# Designing a minibinder for a plant prolyl hydroxylase

The target is a procollagen-proline 4-dioxygenase from Streptophyta, the group that includes land plants. Its site combines helices, strands and loops.

The target sequence, possibly a single domain, is: MVKSTVVDSTTGKSKDSRVRTSSGMFLQRGRDKVIRVIEKRITDYTFIPVDHGEGLQVLHYEVGQKYEPHFDYFLDEFNTKNGGQRMATLLMHLSDVEEGGETIFPDANVNDSSLPWYNELSECAKRGLSVKPKMGDALLFWSMKPDATLDPLSLHGGCPVIRGNKWSSTKWMHIHEYKA

The 64-residue starting binder is: MKKLGELDGYEKYVVPKSEFEEVKKKYKVYIPYDNGDYVYFHIPSKNKRISSFPRNILLFDFKL

Structure prediction before any mutation:
Amino acid sequence: MVKSTVVDSTTGKSKDSRVRTSSGMFLQRGRDKVIRVIEKRITDYTFIPVDHGEGLQVLHYEVGQKYEPHFDYFLDEFNTKNGGQRMATLLMHLSDVEEGGETIFPDANVNDSSLPWYNELSECAKRGLSVKPKMGDALLFWSMKPDATLDPLSLHGGCPVIRGNKWSSTKWMHIHEYKA
Amino acid sequence: MKKLGELDGYEKYVVPKSEFEEVKKKYKVYIPYDNGDYVYFHIPSKNKRISSFPRNILLFDFKL
């Protein structure tokens, strides 16, 4: 695993950043039978064609590592040249995390103490709508509104891992065919 | 509207695009996908607890 980079949403260029301190890699779309099965299952769940998707990203977070809130929606003209804008994200939790590491949507405006997992949330995770990572769970969310503009509710991040290890995988899907 | 299946307490449906506005009036619709001719979407099953999640976010068991 190599140190993760983030894409600057203004310029579209990758940078090493304190914004995301995880380790990550991309798995080429269609690389082997296992990956093709996963990609097909994602299409079966999302209705979005396989060829609109980027390669799967796999991320690993150790204790203290995080991903600050960001949009997957690109605000630059460069990253949308291939496949158009990102329309949807499927984030798969590949591990349970003992404490911390929650996926959080700070502006989704629902941090409801009646949630079944509320009392298990770290202090970071209580600052927005969040979920405790559970192996096998996935979050599917739109990065854009139906009119194709940025959806502010899609702002999301990863709370710091306090105890344990967080493994996740991300599939970004575009409005048009993405040449991989 | 045609039911396509079910995922972790959400039923999956499709309608022609022209029918979707009426569907939104009748149902709490999650994660709609418009492919130009049809709209695919999710509706909570009757026994699913009403989610506090916004309609653009769906949490489900992917069953890896």

The binder's fourth strand pairs its backbone with target A138 and L140, while its earlier strands lie against target Y45 and F47. All structures and binding outcomes here are computed predictions, not measurements. Every substitution is in the binder, and each mutant is made from and compared with the running best.

## Around target Y45

Do L to V at position 7 and I to V at position 31 together enhance or harm predicted affinity? They enhance it, and both are carried forward. V7 still rests on target Y45, and V31 keeps target L140 and W142 but leaves F141. Binder H42 gains a hydrogen bond to the backbone of target Y45, and binder D61 no longer sits close to the like charge of target D137. Neither substitution can take the credit alone.

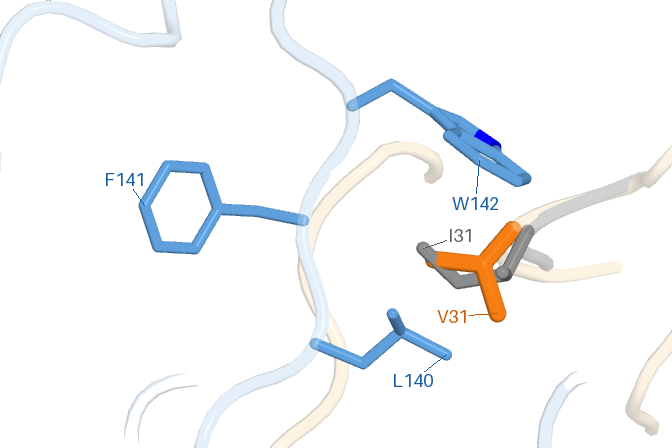
I to V at position 31 beside target L140, F141 and W142, with the old side chain gray, the new one orange and target residues blue. Throughout, dashed lines are the polar contacts of just the one model drawn; only those that persist from model to model count as bonds in the text.

Is the mutant with H to I at position 42 a weaker or stronger partner? Much weaker, the prediction says. Histidine packs against target Y45 and bonds to its backbone, whereas isoleucine touches target F47 and has no polar group to offer. Losing that bond is a plausible cost, as is the return of binder D61 toward target D137.

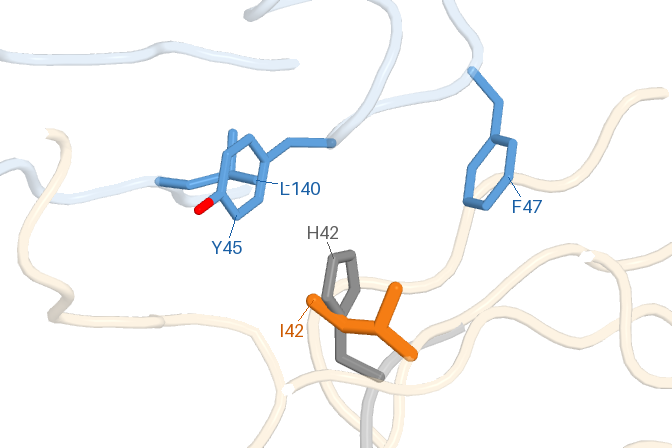
H to I at position 42 with target Y45, F47 and L140.

## The fourth strand and tail

What does F to Y at both positions 60 and 62 do to predicted affinity? It lowers it. Both residues keep their backbone pairing, and Y60 even adds a hydrogen bond to the backbone of target Y45, but Y62 loses target R41 and I42. Hydroxyl groups may be poorly suited to the largely nonpolar surface around target L90 and M92.

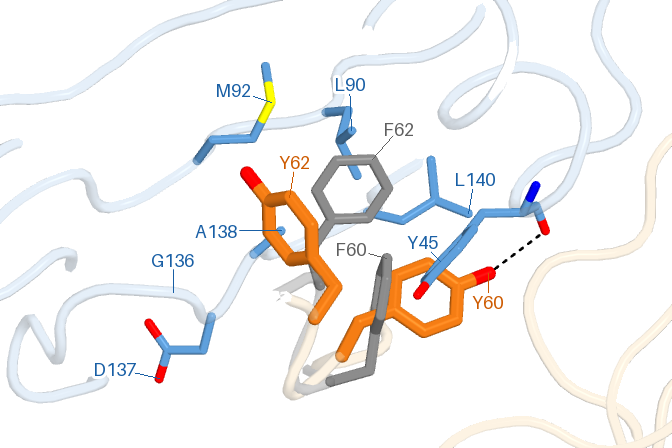
F to Y at positions 60 and 62 with target Y45, L90, M92, G136, D137, A138 and L140.

How would you classify H to N at position 42 with L to N at position 59? It is predicted to be highly detrimental, leaving no reliable binding arrangement. The pair removes the histidine on target Y45 and the leucine on target D137 and L139. Small, polar asparagine probably replaces neither well.

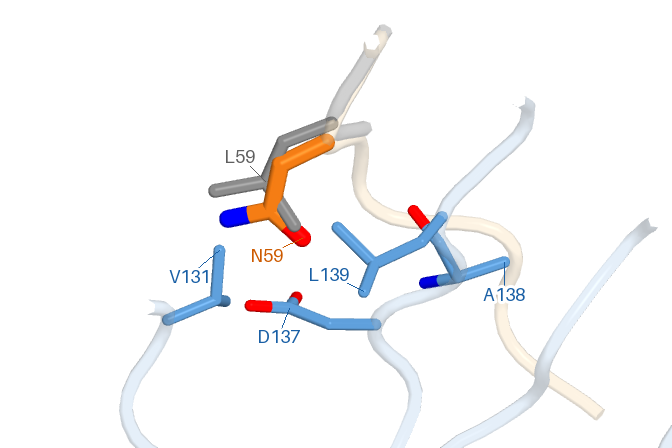
L to N at position 59 with target V131, D137, A138 and L139.

Does F to V at position 60 make a weaker or stronger partner? Weaker, by prediction. Valine keeps target Y45 and the backbone bond with A138 but no longer reaches L90. Binder F62 picks up target L90 while losing its bond to target R41. Position 60 seems to need a larger side chain.

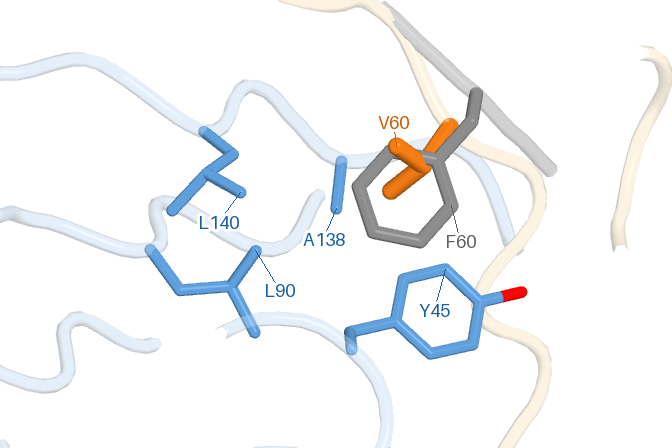
F to V at position 60 with target Y45, L90, A138 and L140.

What happens to predicted affinity with D to E at position 61? It rises, and E61 joins the running best. Either acid only grazes target G136 and D137, so direct contacts explain little. Binder R49 gains a salt bridge with target D137, although the tail loses backbone bonds to target R41 and G136. Perhaps the longer side chain holds its charge farther from target D137.

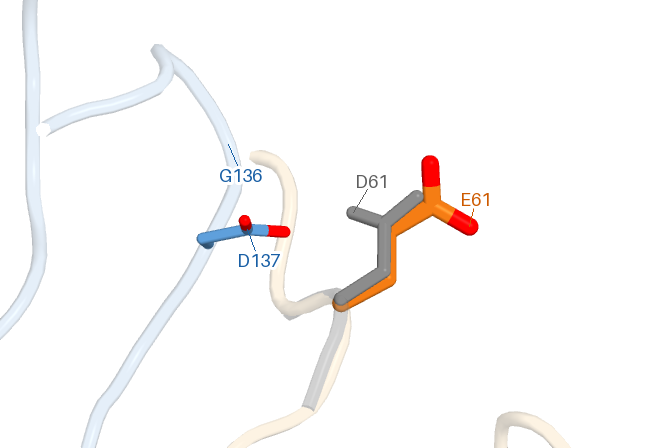
D to E at position 61 with target G136 and D137.

Are I to H at position 57 and K to V at position 63 enhancing, neutral or detrimental? Strongly detrimental in the model, which cannot place the binder with confidence. I57 normally lies against target F105 and F141, where polar histidine may fit badly. K63, which touches target G136 and bonds through its backbone to R41, could share responsibility.

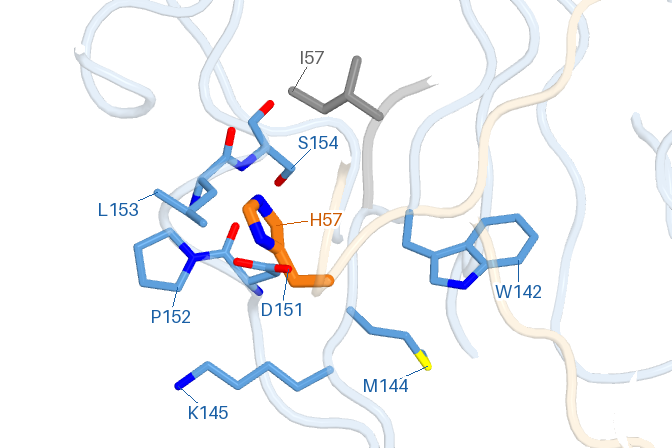
I to H at position 57, laid onto the earlier design's pose, with target W142, M144, K145, D151, P152, L153 and S154.

## The flanking loops and strands

Is the mutant with H to A at position 42 and P to M at position 54 weaker or stronger? It is predicted to be far weaker, with no dependable pose. Alanine removes the ring that meets target Y45. Methionine replaces a proline resting on target A108 and L153, and may loosen a loop that proline stiffens.

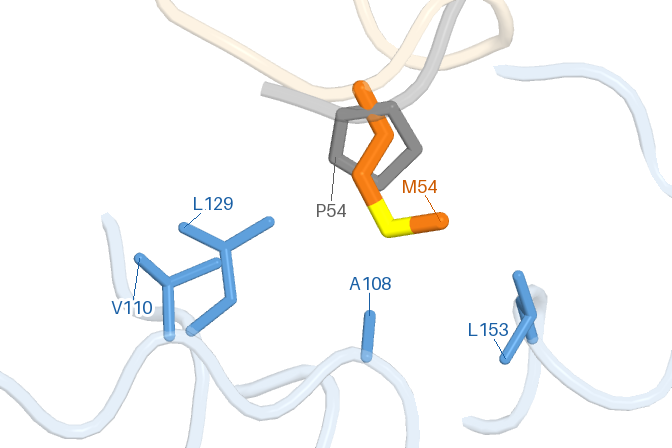
P to M at position 54 with target A108, V110, L129 and L153.

What do V to I at position 7 and Y to F at position 40 do to predicted affinity? They lower it sharply. Position 7 still meets target Y45 and position 40 still meets target F47, so local contacts do not explain the drop. Farther away, binder R49 and L59 both lose target D137, while binder P54 and N56 gain some packing.

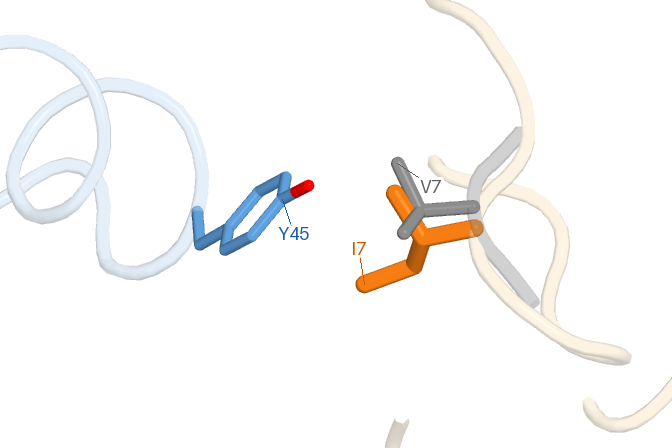
V to I at position 7 with target Y45.

What is the predicted effect of I to V at position 57 with K to M at position 63? It is detrimental. Valine retains target F105 and F141, and M63 trades a backbone bond to target R41 for one to G136. Binder L64 comes away from target I38 and M92, so a less well seated tail may be the cost.

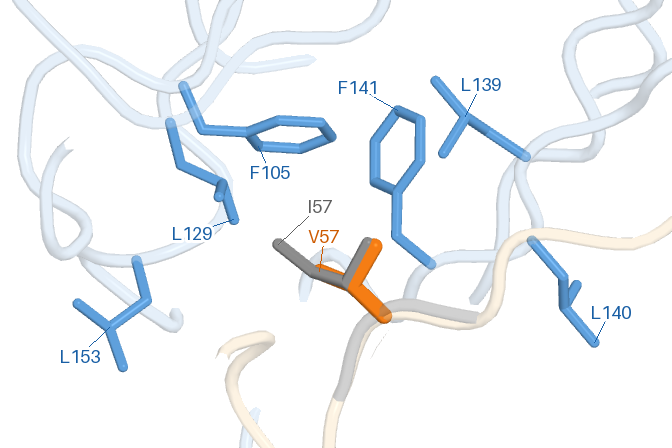
I to V at position 57 with target F105, L129, L139, L140, F141 and L153.

Do P to I at position 54 and E to D at position 61 give a weaker or stronger partner? A much weaker one is predicted, and its placement is uncertain. Returning to aspartate undoes an earlier gain. Removing the proline from target A108 and L153 may add to the damage by changing the loop's shape.

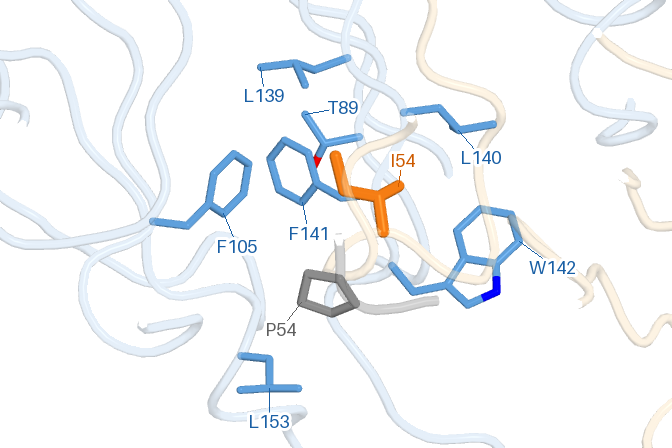
P to I at position 54, laid onto the earlier design's pose, with target T89, F105, L139, L140, F141, W142 and L153.

How do Y to R at position 10 and F to Y at position 53 affect predicted affinity? They raise it greatly, and both enter the running best. Y10 hardly reaches target Y45, whereas R10 hydrogen bonds to it, as binder D8 now does too. Y53 keeps the ring against target L129 and V131 and adds a bond to the backbone of S130. These additions seem to outweigh the losses, which include the salt bridge from binder R49, though each substitution's share is unknown.

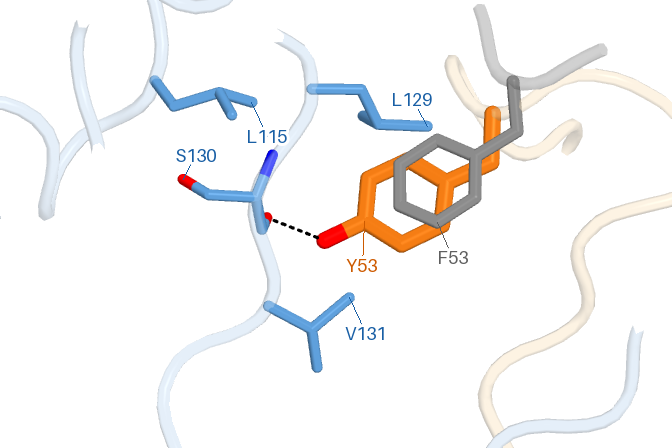
F to Y at position 53 with target L115, L129, S130 and V131.

Would you call Y to W at position 40 enhancing, neutral or detrimental? The prediction is severely detrimental, with no convincing complex. Tyrosine packs against target F47. Tryptophan is also aromatic, but it is bulkier and lacks the hydroxyl, and either difference could upset this contact or the binder's own fold.

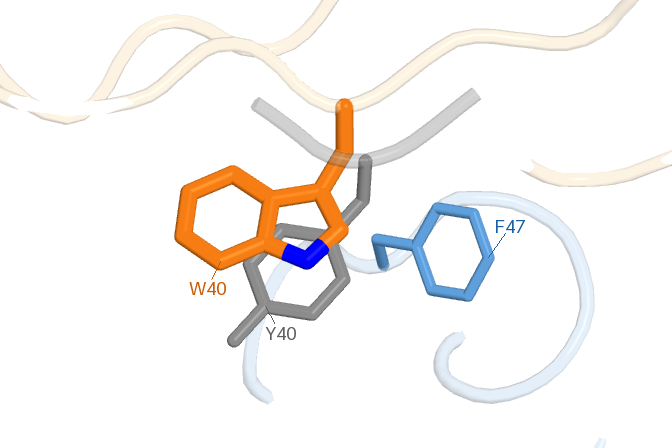
Y to W at position 40 with target F47.

## The central strand pairing and its surroundings

Is the mutant with R to Y at position 10 and F to S at position 60 weaker or stronger? Far weaker, according to a prediction that settles on no clear pose. It removes the arginine bonded to target Y45 and the ring spanning target Y45, L90, A138 and L140. Serine probably leaves that hydrophobic space unfilled, in keeping with the result for valine.

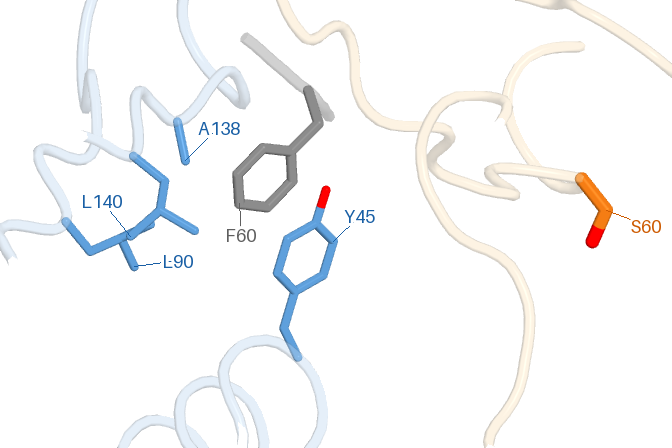
F to S at position 60, laid onto the earlier design's pose, with target Y45, L90, A138 and L140.

What do R to M at position 10 and Y to A at position 53 do to predicted affinity? They cut it steeply. Methionine touches target Y45 without a hydrogen bond, and binder D8 loses its bond there too. Alanine just brushes target L129, giving up V131 and S130. Two separate parts of the interface weaken together, so the blame cannot be divided.

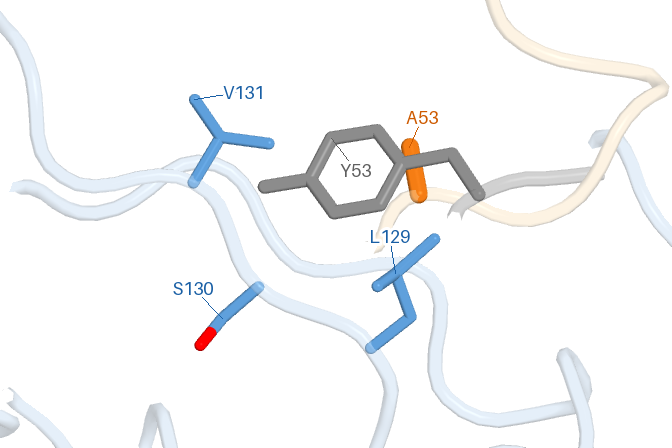
Y to A at position 53 with target L129, S130 and V131.

How should V to R at position 7 with V to I at position 31 be classified? As very detrimental in the model, which finds no trustworthy arrangement. Arginine brings a long, charged side chain to a small nonpolar contact with target Y45. V31 nestles among target Y45, T46, F47, L140 and W142, where isoleucine, though tolerated in the starting design, may now be crowded.

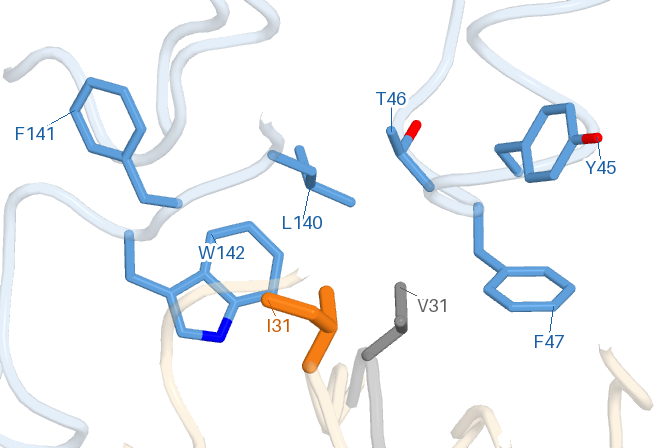
V to I at position 31 with target Y45, T46, F47, L140, F141 and W142.

Do F to Y at position 60 and E to K at position 61 yield a weaker or stronger partner? A weaker one, it is predicted. K61 forms a salt bridge with target D137, but Y60 loses packing with target L90, A138 and L140. Binder D8 and Y53 also lose their hydrogen bonds. The new charge pair apparently cannot make up for these losses.

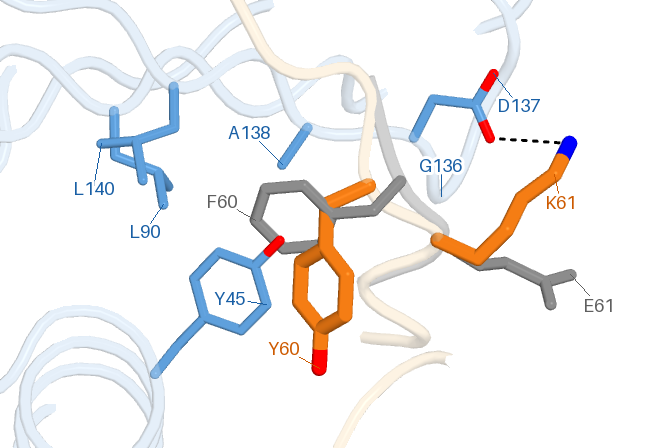
F to Y at position 60 and E to K at position 61 with target Y45, L90, G136, D137, A138 and L140.

What becomes of predicted affinity with S to V at position 52 and I to E at position 57? It falls a long way, and the binder has no well-defined placement. S52 scarcely touches target V110, while I57 sits against target F105 and L129. Putting a charge on that hydrophobic patch is the likelier cause, although it is not tested alone.

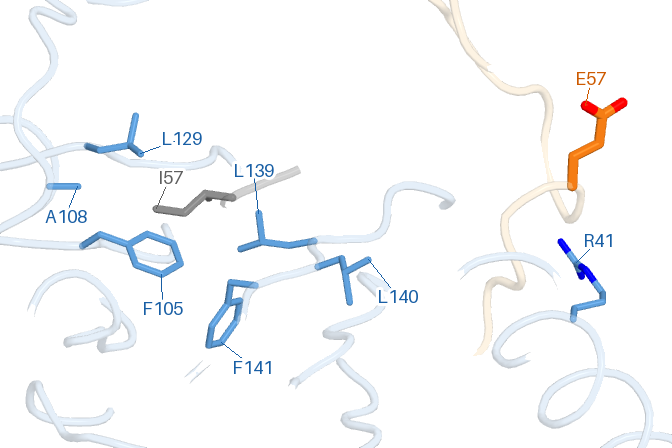
I to E at position 57, laid onto the earlier design's pose, with target R41, F105, A108, L129, L139, L140 and F141.

## What this target wants

The best design overall carries V7, R10, V31, Y53 and E61. It is predicted to bind far better than the start, with a confidently modelled interface.

Its sequence is: MKKLGEVDGREKYVVPKSEFEEVKKKYKVYVPYDNGDYVYFHIPSKNKRISSYPRNILLFEFKL

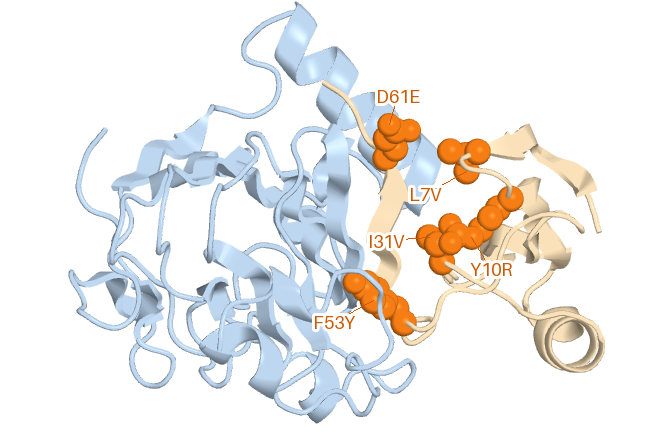
The whole final complex, with the target pale blue, the binder pale orange and side chains that differ from the start as orange spheres.

The predictions favor a binder strand that pairs with target G136, A138 and L140 and carries hydrophobic side chains: I57, L58, L59 and F60, followed by F62. Around target Y45 and F47, they favor compact valines at positions 7 and 31, tyrosine at 40, and hydrogen bonds from D8, R10 and H42. Near target L129 and S130, they favor Y53, with its ring and hydroxyl, followed by P54. At position 61, glutamate is preferred to aspartate.

Single substitutions argue against isoleucine at 42, tryptophan at 40 and valine at 60. Paired ones suggest, less firmly, avoiding polar residues at 57, 59 and 60, and keeping the proline at 54 and the lysine at 63. An added salt bridge or hydrogen bond is not favored when hydrophobic packing is lost along with it.